# Fitting a nanobody to a Flavobacteriales glycosyltransferase

A proline, the second of two in a row, marks the site on this Flavobacteriales glycosyltransferase where a 113-residue nanobody is modelled. Structures and outcomes here are all computed, and none rests on a binding measurement.

Target sequence: MTNNKKLLLIFTRNPELGKCKTRLAATIGDKPALAIYTFLLRHTQNITAPLKAAKAVYYSEGIWENDLWDPAIYKKRLQEGEDLGQRMSNAFKEGFAQGYKKIIIIGSDMYDLSTDNLAHAFETLDKDDFVVGPAIDGGYYLLGMTRYAPSLFENKEWGTSSVLKDTLEDIKGERIALLPPKNDIDYYEDLKGIDAFDPFLKK

Starting nanobody: QVQLQESGGGLVQAGGSLRLSCAASGNTSSIKLMGWYRQAPGKEREFVAAITRDDTPLYADSVKGRFTISRDNAKNTVYLQMNSLKPEDTAVYYCASNGRRYWGQGTQVTVSS

Numbering is sequential along each chain and follows no antibody scheme. Residues named here belong to the binder up to 101 and to the target from 112 upward.

The proline is P181, touched by binder L33 in CDR1 and framework F47. In CDR2, L58 meets target P134, L164 and L178. Binder K32 and R100 form salt bridges with target D137 and D112, respectively. This design is the first running best.

## CDR3 and CDR2 around the proline loop

Does G99->T make the nanobody a weaker binder? No, a stronger one is predicted. The CDR3 glycine only grazes target I136, whereas threonine rests against P181 and K182. Filling that space plausibly outweighs the loss of the K32 salt bridge to D137. This variant becomes the running best.

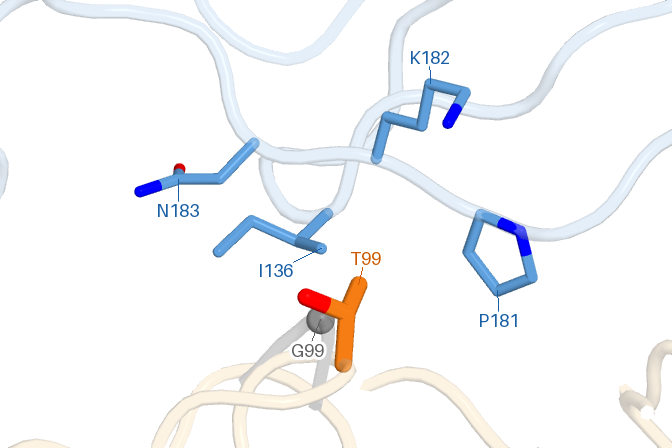
G99->T beside target I136, P181, K182 and N183, with the old residue gray, the new one orange and the target's residues blue. Throughout, dashed lines are the polar contacts of just the one model drawn; only those that persist from model to model count as bonds in the text.

Is binding lost with L58->V/R101->L? Yes, predicted binding declines sharply. Valine keeps leucine's contacts with target P134 and L178 and adds P181. In CDR3, R101 gives up a hydrogen bond to the E189 backbone, and its replacement only brushes K192. These contacts do not settle which substitution is responsible, and the variant is dropped.

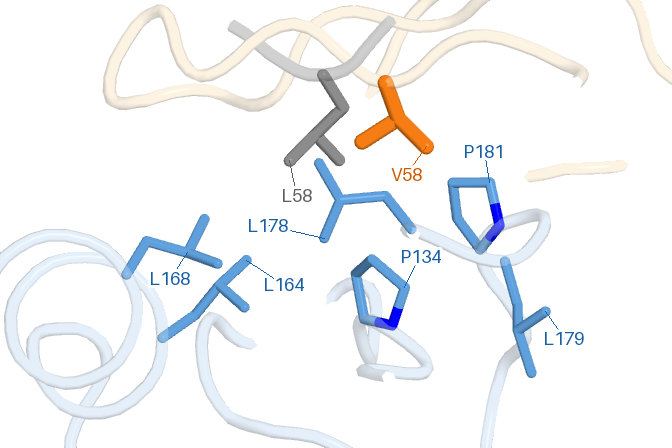
L58->V among target P134, L164, L178 and P181.

Is T56->I/R101->L enhancing, neutral or detrimental? Strongly enhancing, by prediction. In CDR2, T56 hardly reaches the target helix, while isoleucine lies against L164, K165 and L168, whose hydrocarbon surfaces suit it. L101 trades arginine's hydrogen bond for packing against E189 and a backbone hydrogen bond to K192. Binder T99 and the N98 backbone also gain hydrogen bonds to target N183. Both substitutions enter the running best.

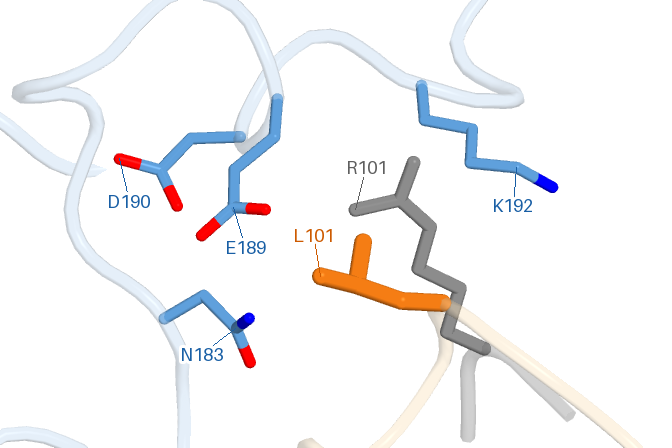
R101->L near target N183, E189, D190 and K192.

What does Y59->M do to affinity? Nothing meaningful; predicted affinity holds steady. Neither side chain makes lasting contact with the target from this CDR2 position, so tyrosine stays.

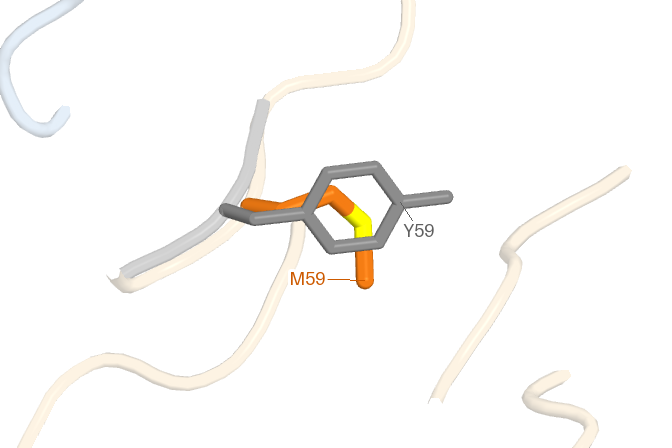
Y59->M, with no target residue close enough to draw.

Does K32->N/T99->G raise binding? It doesn't; it greatly lowers predicted binding. Asparagine loosens the CDR1 contact with target I136. Glycine gives up threonine's packing along P181, K182 and N183 and its hydrogen bond to N183, while binder R100 loses its bonds to the target backbone. This agrees with threonine's earlier benefit, though K32->N may share the cost.

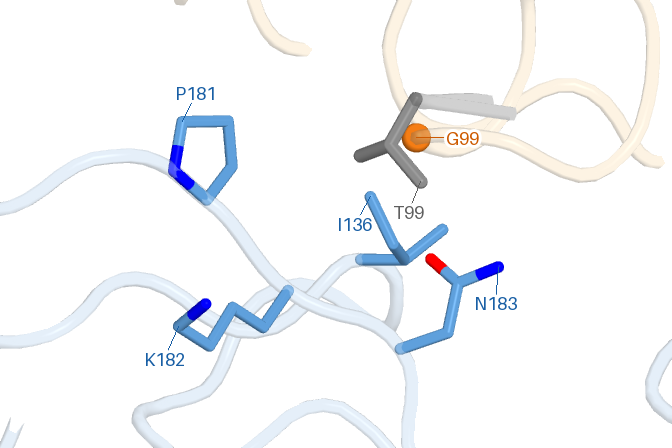
T99->G beside target I136, P181, K182 and N183.

Does L58->M weaken the binder? No, modelled binding is essentially unchanged. Flexible, nonpolar methionine covers target P134, L178 and P181 as leucine does. Binder A50 gains contact with P181 without evident benefit, and leucine stays.

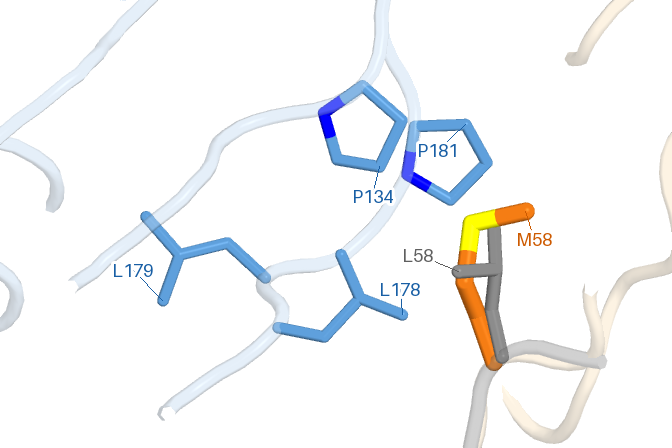
L58->M against target P134, L178, L179 and P181.

## The acidic residues facing CDR3 and the helix facing CDR2

Is binding lost with L101->R? Yes, computed binding falls steeply. Arginine lies against target E189 and K192 but lacks leucine's backbone hydrogen bond to K192. Binder T99 also loses its hold on N183, and R100 its bond to the D190 backbone. This reversal isolates the value of L101, which may help its neighbours seat properly.

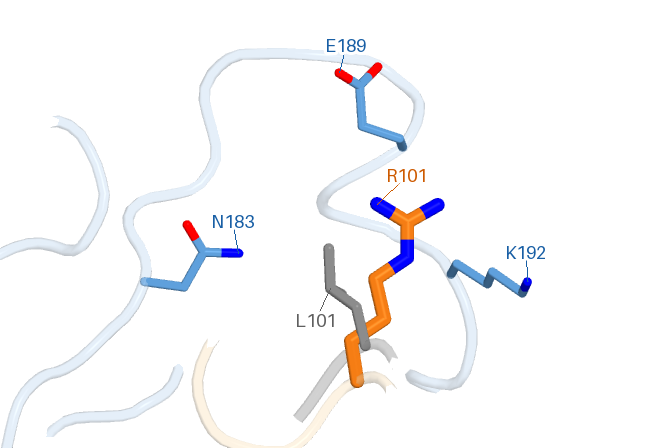
L101->R near target N183, E189 and K192.

Is the effect of T99->R/R100->K enhancing, neutral or detrimental? It is predicted to be severely detrimental. In the running best, R100 pairs with target D112, lies against N183 and I194, and hydrogen-bonds to the D190 and K192 backbones. Lysine offers fewer donors, and arginine may crowd threonine's place beside P181. Both ideas are tentative, because the variant cannot be placed reliably.

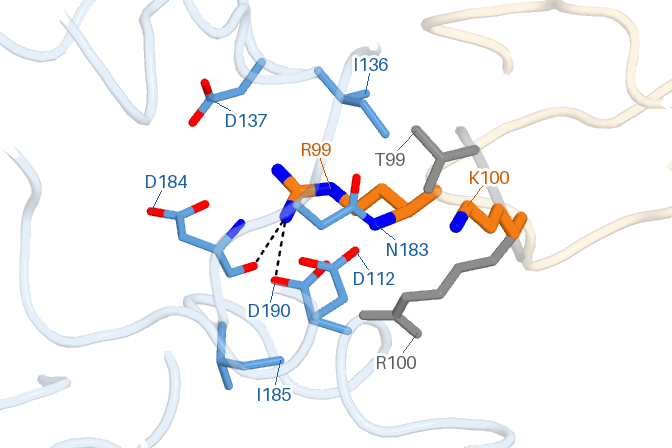
T99->R/R100->K with target D112, I136, D137, N183 and D190.

What does N98->Y/L101->I do to affinity? It lowers predicted affinity greatly. Before the change, N98 touches target I136 and bonds through its backbone to N183, while L101 meets E189 and K192. A bulky ring or a branch near the backbone could disturb CDR3, but no trustworthy arrangement emerges to distinguish them.

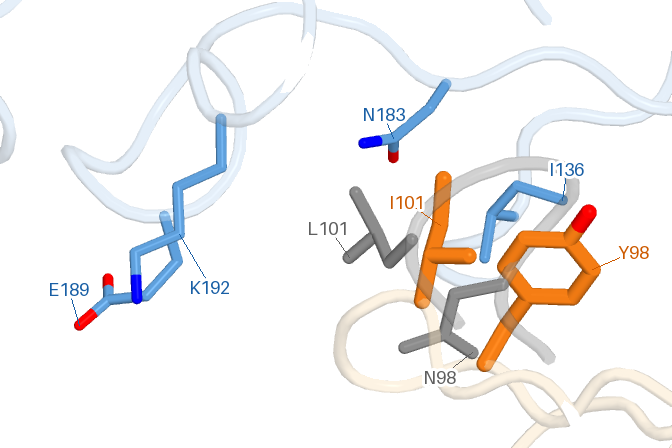
N98->Y/L101->I with target I136, N183, E189 and K192.

Does I56->V/N98->I raise binding? It doesn't; far weaker binding is expected. Valine shortens the side chain spanning target L164, K165 and L168, and isoleucine replaces a polar amide beside I136. The binder's position becomes uncertain, so new contacts cannot explain the loss.

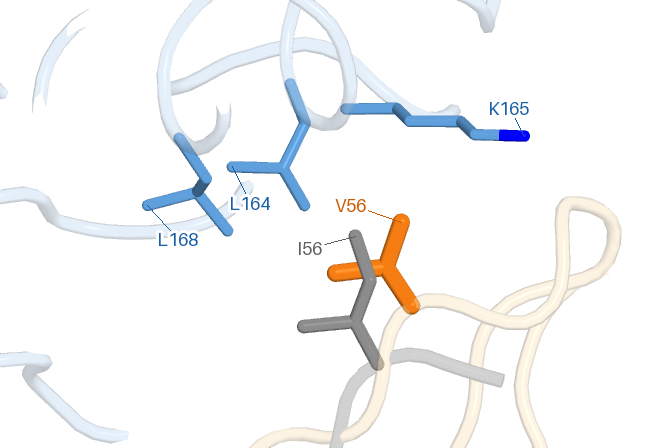
I56->V facing target L164, K165 and L168.

Does I56->D/R100->Y make this a weaker binder? Yes, much weaker in the prediction, with no dependable binding geometry. Aspartate brings charge to a position facing target L164 and L168, and tyrosine cannot reproduce the salt bridge to D112. Either change could be costly.

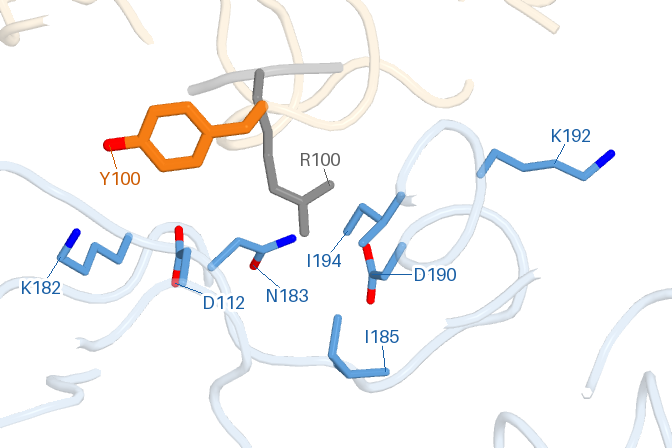
R100->Y among target D112, N183, D190, K192 and I194.

Is binding lost with I56->A/R100->K? Yes, predicted binding drops heavily. Alanine keeps target K165 but loses L164 and L168. Lysine preserves the D112 salt bridge without arginine's packing or bonds to the target backbone. Binder N98 and T99 release N183, although D54 gains a hydrogen bond to S161. Keeping the charge at position 100 does not rescue this pair.

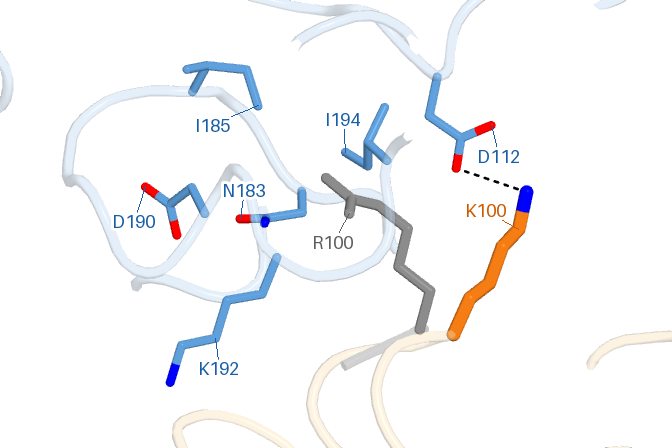
R100->K among target D112, N183, D190, K192 and I194.

## The nonpolar patch under CDR2 and its rim

Is P57->L/L58->I enhancing, neutral or detrimental for affinity? Enhancing, as computed. Position 57 only skims target L178 before and after, and isoleucine meets P134, L178 and P181 just as leucine does. Binder A50 gains P181, while R100 loses packing against D112 but keeps the salt bridge. The contacts leave the gain unexplained, and both substitutions join the running best.

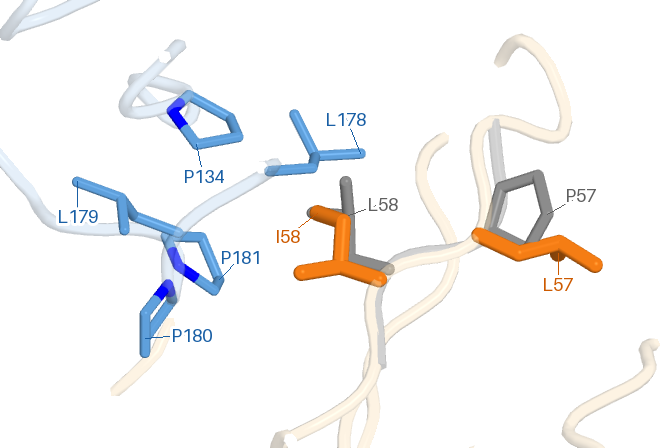
P57->L/L58->I beside target P134, L178, P180 and P181.

What does I56->V/I58->F do to affinity? It sharply lowers modelled affinity. Valine retains target L168 but loses L164 and K165. Phenylalanine keeps isoleucine's partners, yet binder A50 leaves P181 and D54 leaves K165, even as R100 regains packing against D112. Reduced helix coverage, an oversized ring or both could be responsible.

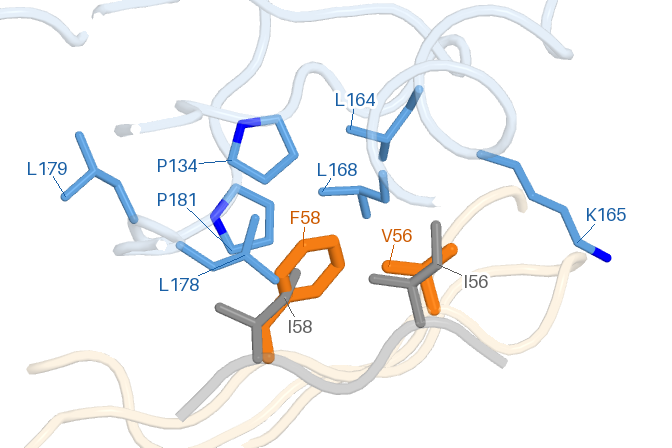
I56->V/I58->F against target P134, L164, K165, L168, L178 and P181.

Does D54->Q raise binding? It doesn't; predicted binding is flat. The CDR2 aspartate leans on target K165, whereas glutamine makes only glancing contact with G138 and S161. That K165 contact appears dispensable, but with nothing gained, D54 stays.

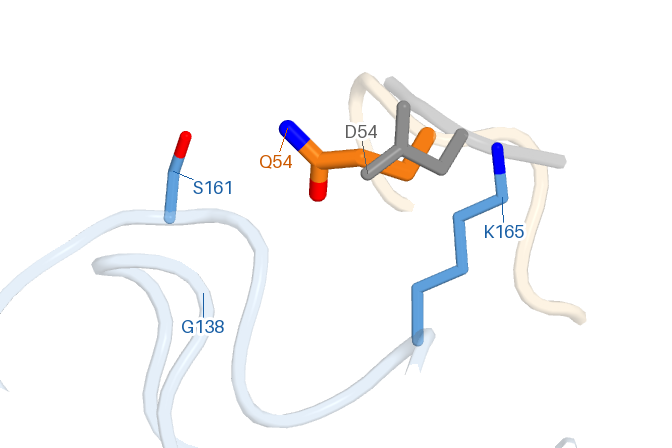
D54->Q near target G138, S161 and K165.

## The target loop from P181 toward K192

Does L33->E/T99->W weaken the binder? Yes, it is predicted to be far weaker. L33 and T99 both touch target P181 in the running best. Glutamate probably suits that nonpolar ring poorly, and tryptophan may be too large for threonine's space. The modelled complex is too uncertain to confirm either reason.

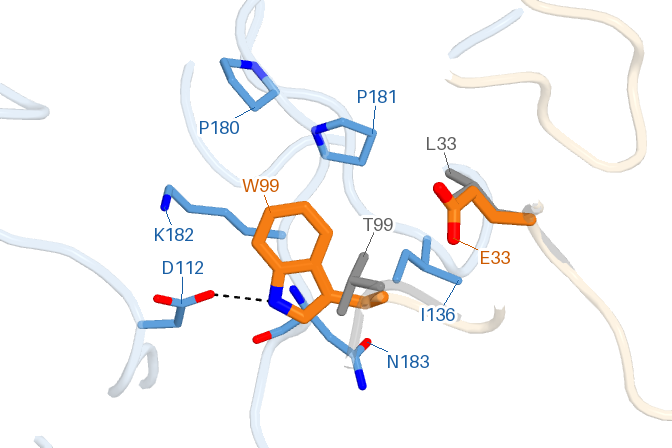
L33->E/T99->W with target I136, P180, P181, K182 and N183.

Is binding lost with I58->N/R100->I? Yes, a large decline is predicted, and the nanobody sits differently. Asparagine leaves target P134 and L178, touching P180 and hydrogen-bonding to the P181 backbone. I100 lands on L164, with arginine's salt bridge and hydrogen bonds gone. Removing a nonpolar anchor and a charged one together probably undoes the original fit.

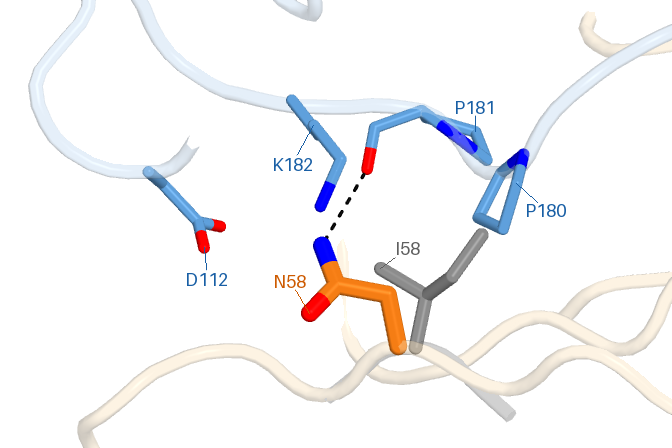
I58->N near target D112, P180, P181 and K182, with the old binder laid onto the new pose.

Is L101->W enhancing, neutral or detrimental? Neutral, by prediction. Tryptophan keeps leucine's backbone hydrogen bond to target K192, adds packing against I136, Y187, E189 and D190, and hydrogen-bonds to D190. The contacts do not explain why this wider footprint brings no gain, and leucine stays.

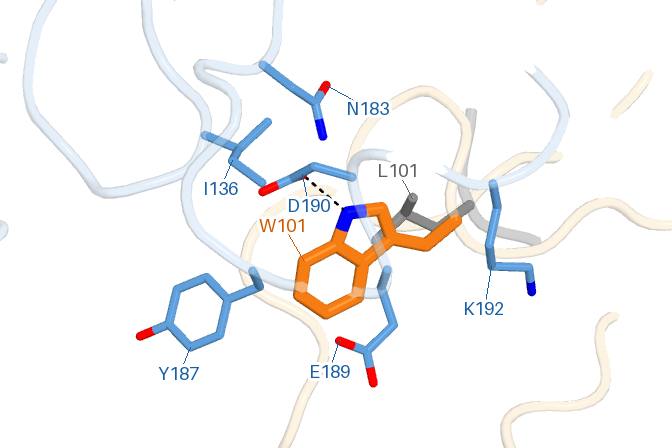
L101->W among target I136, Y187, E189, D190 and K192.

## The whole interface

The best design overall carries T56->I/P57->L/L58->I/G99->T/R101->L. Its interface is confidently modelled, and it is predicted to bind far better than the start.

Final nanobody: QVQLQESGGGLVQAGGSLRLSCAASGNTSSIKLMGWYRQAPGKEREFVAAITRDDILIYADSVKGRFTISRDNAKNTVYLQMNSLKPEDTAVYYCASNTRLYWGQGTQVTVSS

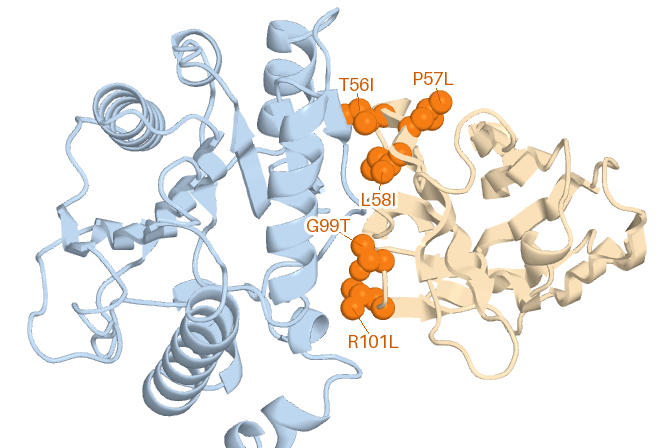
The final complex, with the target pale blue, the binder pale orange and the side chains that differ from the start as orange spheres.

In CDR2, the predictions favor isoleucine at 56 across target L164, K165 and L168, and a medium-sized nonpolar side chain at 58 over P134, L178 and P181. Leucine and methionine serve about equally at 58, and isoleucine does better when paired with L57. Positions 54 and 59 tolerate the substitutions tried, while binder L33, F47 and A50 provide nonpolar cover for P181.

In CDR3, they favor small, hydrogen-bonding threonine at 99 beside P181 and N183. Arginine at 100 reaches both D112 and the backbone of D190 and K192. Position 101 prefers leucine or tryptophan to arginine, despite the acidic target residues nearby.

The predictions argue against shortening or charging position 56, placing valine, phenylalanine or asparagine at 58, using glycine or a bulky residue at 99, and replacing K32, L33, N98 or R100. Most of these warnings come from paired substitutions, so the share of each remains uncertain.